Student: The target is an excisionase-family DNA binding domain-containing protein from Pseudonocardiaceae: MTAPSHRTTAPQQDPPSRLYTPAEAADILTVRESWLRRQAGQRRIPCTFLGKHLRFSDADIQQIIAAGSRPTSGRRRTRRR
The starting antibody Fv is: VH: QVQLLESGAVLARPGTSVKISCKASGFTFDKGVIHWVKQRPGQGLEWIGGNSPGINYAMYDPKFQGRVTITADTSTSTVFMELSSLRSEDTAVYYCARIEHRSLAYWGQGTLVTVSS VL: DIQMTQSPSSLSASVGDRVTITCKASQDIDDLLSWYQQKPEKAPKSLIYYADKLADGVPSRFSGSGSGTDYTLTISSLQPEDFATYYCLQSYQLPLTFGGGTKVEIK

Folding the sequences together gives this model.
Amino acid sequence: MTAPSHRTTAPQQDPPSRLYTPAEAADILTVRESWLRRQAGQRRIPCTFLGKHLRFSDADIQQIIAAGSRPTSGRRRTRRR
Amino acid sequence: QVQLLESGAVLARPGTSVKISCKASGFTFDKGVIHWVKQRPGQGLEWIGGNSPGINYAMYDPKFQGRVTITADTSTSTVFMELSSLRSEDTAVYYCARIEHRSLAYWGQGTLVTVSS
Amino acid sequence: DIQMTQSPSSLSASVGDRVTITCKASQDIDDLLSWYQQKPEKAPKSLIYYADKLADGVPSRFSGSGSGTDYTLTISSLQPEDFATYYCLQSYQLPLTFGGGTKVEIK
């Protein structure tokens, strides 16, 4: 059995965990970026700030997926704008 | 610059499995979202599913339920699609594509899979 | 699933013509519509995202418009390299779905 030796990193490991921008998170979650910004501003979803900039960590995104958020099937009436 | 390089053409028999690859470069792989698209000869485009390597999350069109598995290997910056229980209608070109701005912004060159007895 | 009805399925046109292709979604997709060009034996190429945003490197003769359920791709003055098949894609919800395609042919 090999012990986990997870500390030895090649220079190329990306920095762990990026913080995802709202645009990047929207692509992962298949939602509108504006929806993410609104939900985060209302504190309805987890998020992370890098200074003043809204971001989402890996854990934030996984929690949003696990919670099932709001349905995005379009049954919500056509939002206004 | 973003590049997606797919593995070579495959000949397969019905009932077997195929696993094809999409090696990515030119972007932070863990931030990418890679989708797979099928195109039968002379036909249109059909979405299969996708993978977000950085959060280890895969998604699928129900039409491929149980037959497709999309995985990623961060150490090689490669996304894979495995399709099992192959049938003649699985003969197609399979494209990988990277999502950006909610669209399929960058595409691989396509992998032809031919399923024949 | 959101159905995308693309029309026409094919059209013939001459160099210099204005070409209009439409996609109708079975429900509101909030401008999450993109357009792609595919030439024979080549991968699709992104043209338009967010309904009306031009992808990098795409000539300005391509434009997109529409909202809600009705979207349009316009080529203002068709060039020889524009003879291809065009597809729309909705990315509002999973599964992502393409229109059936429009083949633009010479004459």

Tutor: Every structure and outcome here comes from a computer prediction of the interface, with nothing measured in a lab.

Student: Numbering each chain sequentially, what does heavy chain (HC) Lys31Asn do?

Tutor: Lys31, in CDR-H1, rests against the target's Arg18, Tyr20 and Glu24, forming a salt bridge with Glu24 and a hydrogen bond to the Leu19 backbone. The substitution is a large predicted loss. The model cannot place this candidate reliably; asparagine may be too short to reach Glu24.

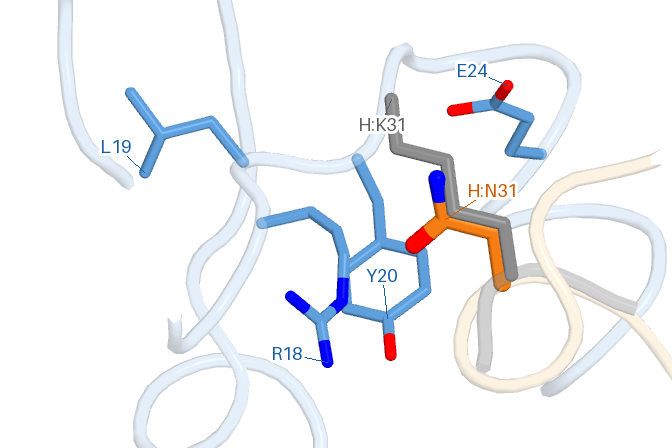
HC Lys31Asn overlaid on the parent's pose near target Arg18, Leu19, Tyr20 and Glu24, with the old side chain gray, the new one orange and target residues blue. Each close-up shows one of several predicted models, with close polar atoms joined by dashes; the text follows the consensus of the predictions, so the two can differ.

Student: What about HC Thr28Ser?

Tutor: Thr28 only grazes target Arg18. The score is essentially unchanged, so the parent sequence stays. The pose shifts and light chain (LC) Tyr92 meets target Ser73, but Ser28 makes no lasting contact, suggesting a peripheral position.

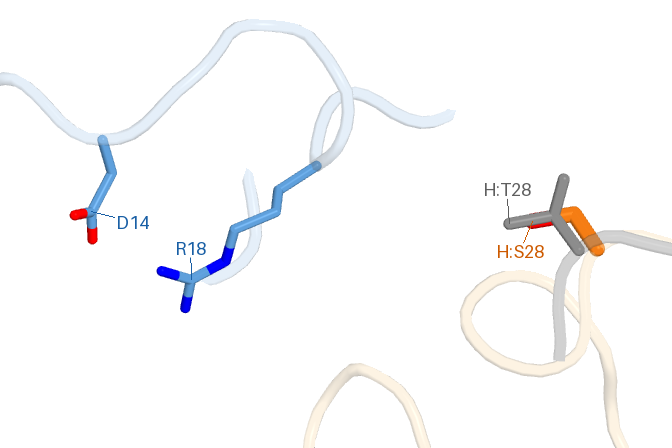
HC Thr28Ser with target Asp14 and Arg18.

Student: And HC Asp30Glu?

Tutor: Asp30 lies against target Arg18, forms a salt bridge with it, and hydrogen-bonds through its backbone to Tyr20. Glutamate is computed to be favorable and enters the parent sequence. In a shifted pose it keeps the packing and backbone bond, but the salt bridge goes, as does HC Val33's contact with target Asp27. These contacts don't explain the gain.

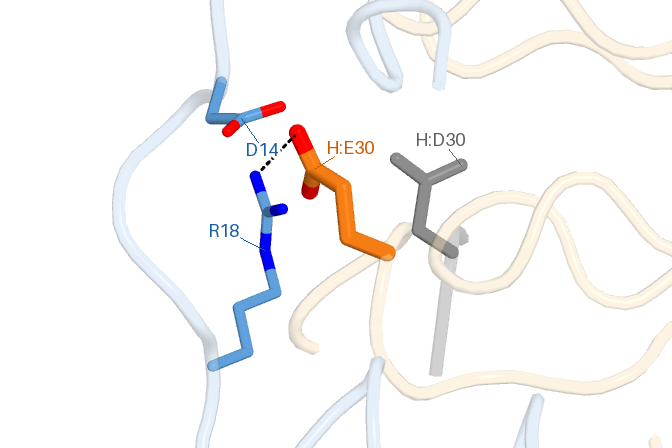
HC Asp30Glu with target Asp14 and Arg18.

Student: How does HC Lys31Leu fare?

Tutor: Lys31 still touches target Tyr20, bonds to the Leu19 backbone and pairs with Glu24. The candidate is inferior by the score. Leucine fits against Arg18, Tyr20 and Glu24, but its hydrocarbon side chain cannot bond to the acid, a likely cost. LC Tyr50 also leaves target Arg32.

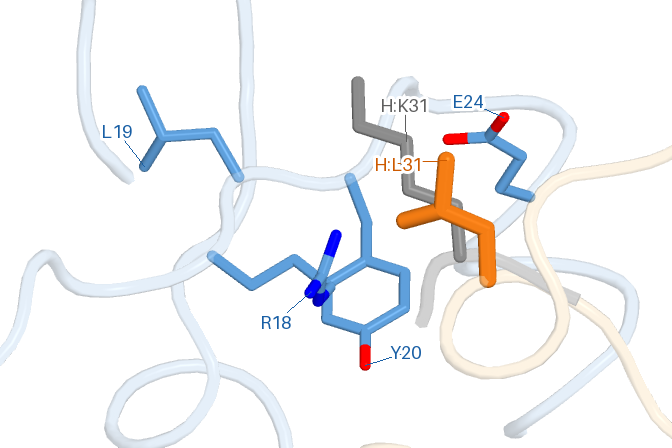
HC Lys31Leu with target Arg18, Leu19, Tyr20 and Glu24.

Student: What happens with LC Ser91Asp?

Tutor: Ser91, in CDR-L3, just brushes target Thr30. Aspartate is computed to be strongly unfavorable. Its own contact is equally faint, but HC Arg102 loses its salt bridge to target Asp27. The added negative charge may compete for that arginine.

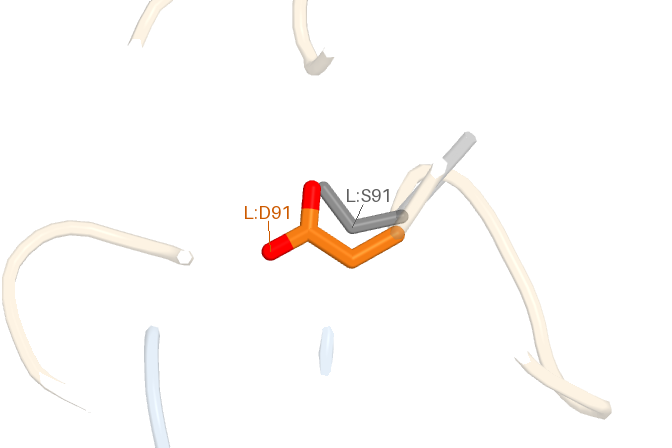
LC Ser91Asp, with no target residue near enough to draw.

Student: And HC Ile99Arg?

Tutor: Ile99, in CDR-H3, sits against target Asp27. By the model, this candidate is far less likely to bind. No dependable pose emerges. Although arginine complements the acid's charge, it may be too long for the space.

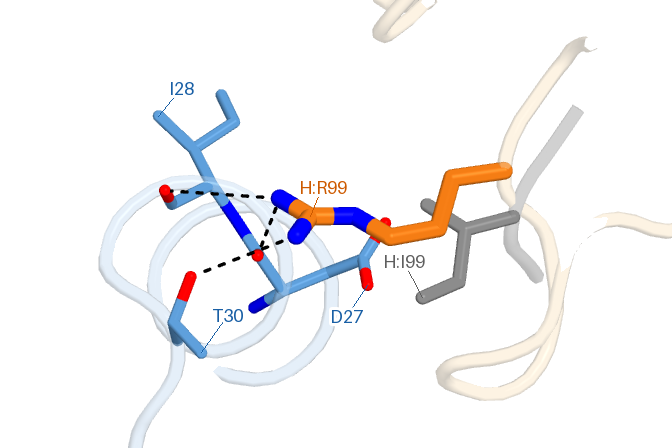
HC Ile99Arg with target Asp27, Ile28 and Thr30.

Student: What does HC Lys31Pro do?

Tutor: It replaces the lysine that contacts target Leu19, Tyr20 and Glu24, and the result is a large predicted loss. Proline touches Arg18, Tyr20 and Glu24 without bonding to them. HC Glu30 loses its backbone bond to Tyr20, and LC Tyr50 its contact with target Arg32. The rigid ring probably distorts the loop as well as removing a hydrogen-bond donor.

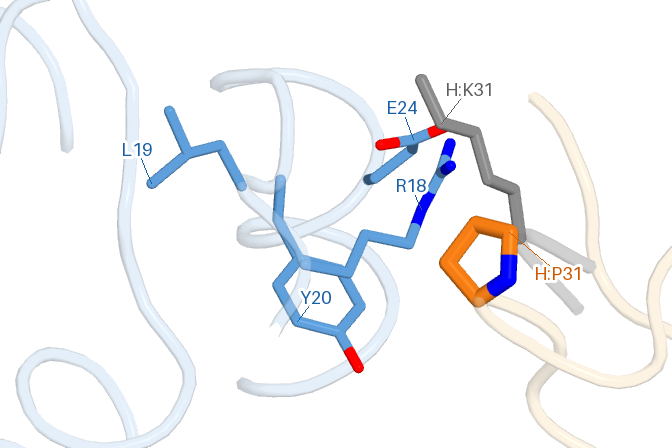
HC Lys31Pro with target Arg18, Leu19, Tyr20 and Glu24.

Student: How about HC Gly54Arg?

Tutor: Gly54, in CDR-H2, lightly touches target Tyr20 and Asp58. The substitution is computed to be unfavorable. Arginine gains a salt bridge to Asp58 and hydrogen bonds to Tyr20 and the Ser17 and Arg18 backbones. However, the pose moves: HC Glu30 lets go of Arg18 and Tyr20, and HC Ile55 leaves Tyr20. The new bulk seems to displace more useful contacts.

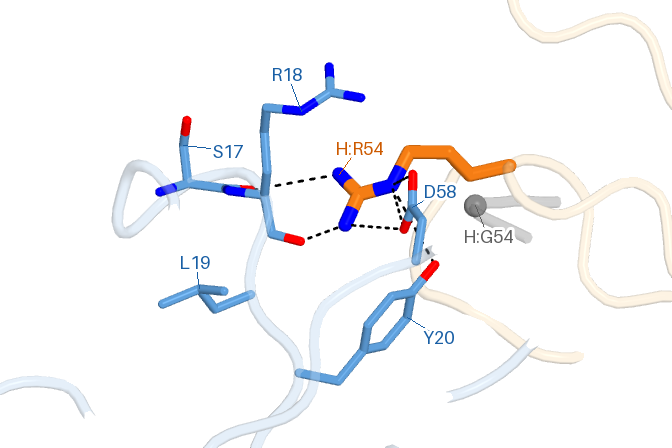
HC Gly54Arg with target Ser17, Arg18, Leu19, Tyr20 and Asp58.

Student: And HC Asn56Ser?

Tutor: Asn56 has no consistent contact with the target. The prediction is neutral, and the parent sequence stands. The pose shifts, but serine stays unengaged too, which probably explains the tolerance.

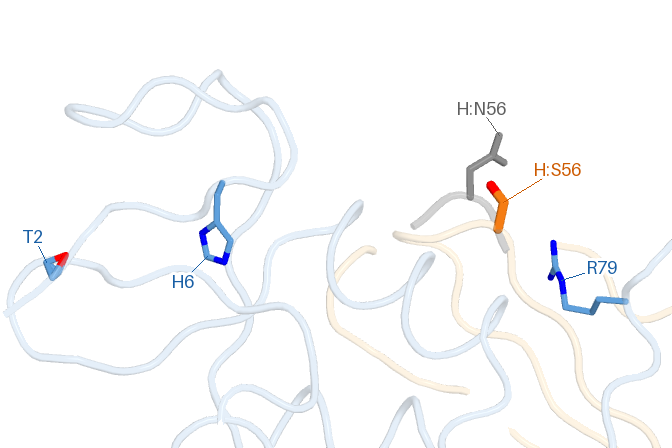
HC Asn56Ser with target Thr2, His6 and Arg79.

Student: What comes of LC Leu94Tyr?

Tutor: Leu94, in CDR-L3, leans on target Thr30. Tyrosine is far inferior by the score. It hydrogen-bonds to Thr30 and the Ile28 backbone, and LC Gln93 reaches target Thr72, yet LC Tyr50 comes off Arg32. The larger ring may disturb how the light chain sits.

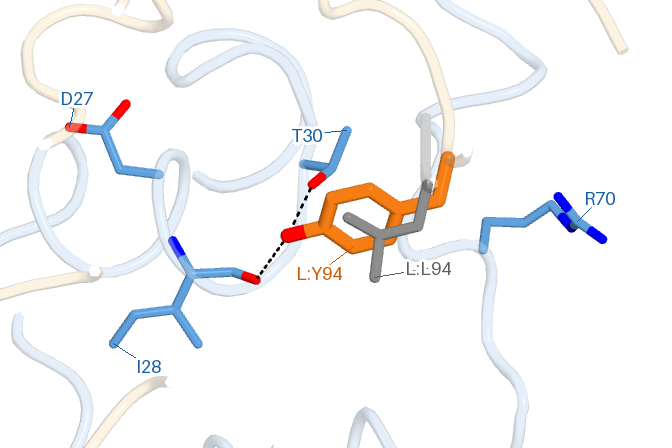
LC Leu94Tyr with target Asp27, Ile28, Thr30 and Arg70.

Student: What about reversing a charge with HC Glu100Lys?

Tutor: Glu100 makes only glancing contact with target Asp27. The candidate scores about level with the parent sequence and is not kept. Lysine is just as marginal there, so charge seems to matter little at this position.

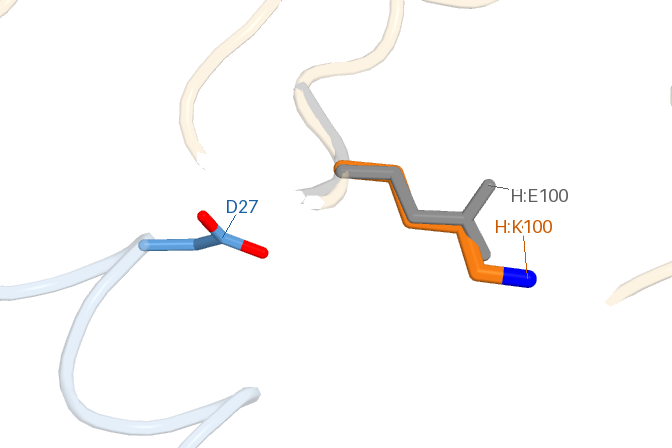
HC Glu100Lys with target Asp27.

Student: And LC Tyr92Trp?

Tutor: Tyr92 hydrogen-bonds to the backbone of target Ser73. The model finds the candidate much less likely to bind. Tryptophan lies against Ser73 and bonds to it, but the pose shifts and LC Tyr50 again loses target Arg32. The bulkier ring may be hard to accommodate.

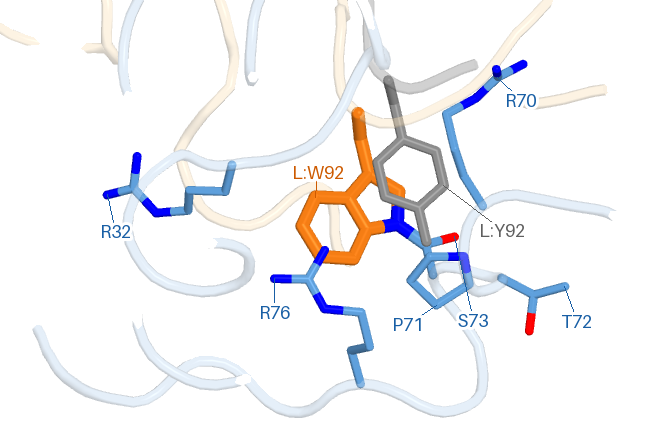
LC Tyr92Trp with target Arg32, Arg70, Pro71, Thr72, Ser73 and Arg76.

Student: How does HC Lys31His fare?

Tutor: Lysine supplies the Tyr20 packing, Leu19 backbone bond and Glu24 salt bridge on the target. Histidine brings a predicted gain and joins Glu30 in the parent sequence. It gives up the Leu19 bond and salt bridge, but packs against Tyr20 and Glu24 and hydrogen-bonds to Glu24. The site appears to want both packing and a donor that reaches the acid: leucine and proline lack the donor, and asparagine may lack the reach.

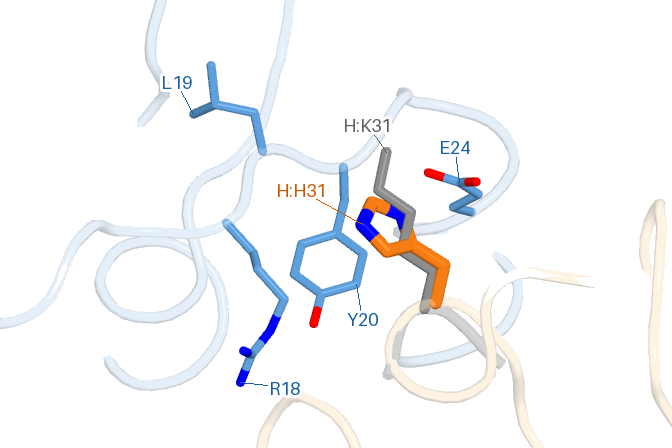
HC Lys31His with target Arg18, Leu19, Tyr20 and Glu24.

Student: What does HC Ile99Ala do?

Tutor: It trims the isoleucine resting on target Asp27, and is a predicted loss. Alanine still touches Asp27, HC Val33 regains contact there, and HC Arg102 bonds to the target's Val31 backbone. Alanine probably underfills a space that arginine overfills.

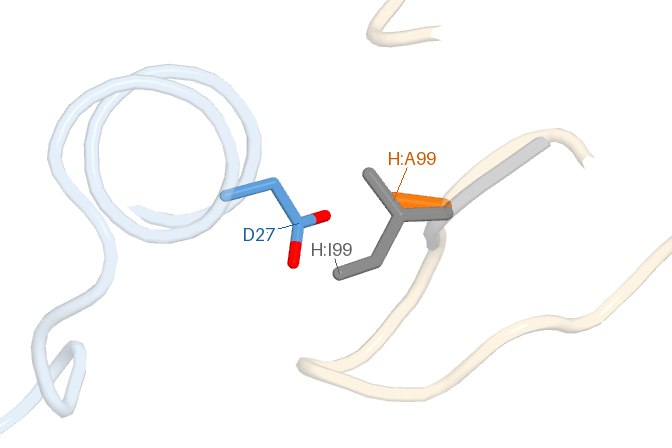
HC Ile99Ala with target Asp27.

Student: And HC His101Arg together with LC Leu32Val?

Tutor: His101 hydrogen-bonds through its backbone to target Asp27, while Leu32 lies against target Arg32. The pair is superior by the score, and both are carried forward. Each new residue keeps its predecessor's contact, and HC Arg102 leaves target Ala26. Extra positive charge near Asp27 might help, but the contacts show no clear cause, and neither substitution can be credited alone.

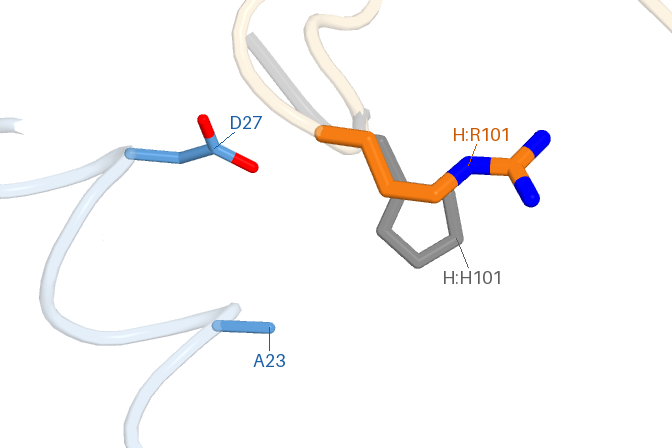
HC His101Arg with target Ala23 and Asp27.

Student: What about LC Asp30Asn?

Tutor: Asp30, in CDR-L1, holds target Arg32 through packing, a backbone hydrogen bond and a salt bridge. The substitution is computed to be highly unfavorable. The model finds no trustworthy pose. Since asparagine is nearly the same size, the missing negative charge is the likely reason.

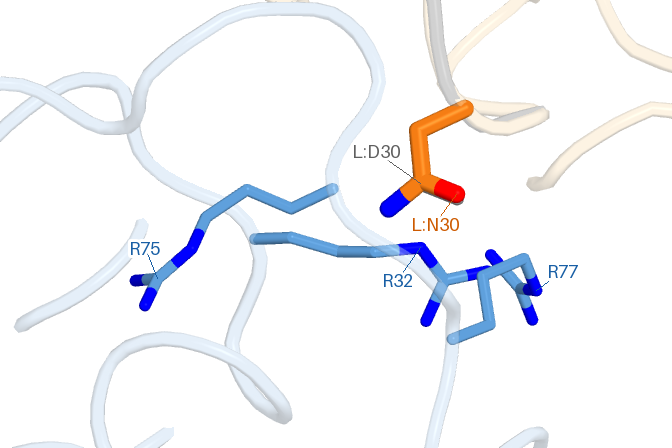
LC Asp30Asn overlaid on the parent's pose near target Arg32, Arg75 and Arg77.

Student: Which design is best overall?

Tutor: The one carrying HC Asp30Glu, Lys31His and His101Arg with LC Leu32Val. It is far superior to the start by the score, and its predicted interface is confident: VH: QVQLLESGAVLARPGTSVKISCKASGFTFEHGVIHWVKQRPGQGLEWIGGNSPGINYAMYDPKFQGRVTITADTSTSTVFMELSSLRSEDTAVYYCARIERRSLAYWGQGTLVTVSS VL: DIQMTQSPSSLSASVGDRVTITCKASQDIDDVLSWYQQKPEKAPKSLIYYADKLADGVPSRFSGSGSGTDYTLTISSLQPEDFATYYCLQSYQLPLTFGGGTKVEIK

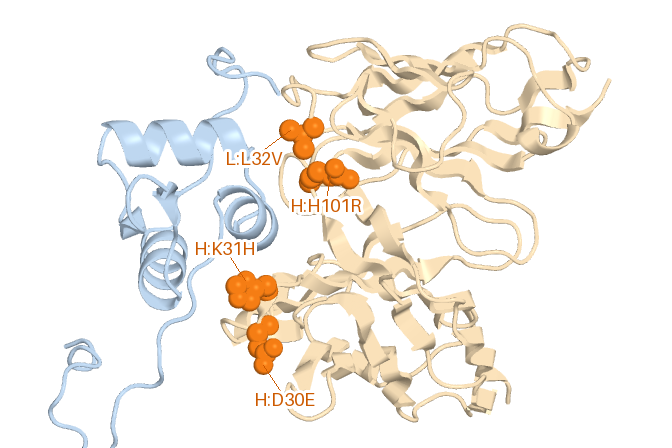
The whole final complex, with the target pale blue, the binder pale orange and side chains that differ from the start as orange spheres.

Student: So what does this target want from a binder?

Tutor: At the target's Arg18, Tyr20 and Glu24, the predictions favor glutamate at HC 30 and a side chain at HC 31 that both packs and donates a hydrogen bond, with histidine ahead of lysine. Around target Asp27, they favor a medium-sized hydrophobic residue at HC 99, and the best design keeps a backbone bond from HC 101 and a salt bridge from HC Arg102. Target Arg32 calls for an acid at LC 30, with LC Val32 and Tyr50 packed alongside; every candidate seen to lose that Tyr50 contact scores lower. HC Val33, Ser52, Ile55 and Tyr57 cover the target's hydrophobic Ile28, Ile61 and Ile65, though no substitution probes them.

The predictions disfavor asparagine, leucine or proline at HC 31, an acid at LC 91, and the bulkier replacements at HC 54, HC 99, LC 92 and LC 94. New hydrogen bonds do not appear to pay when they displace the contacts already holding the complex together.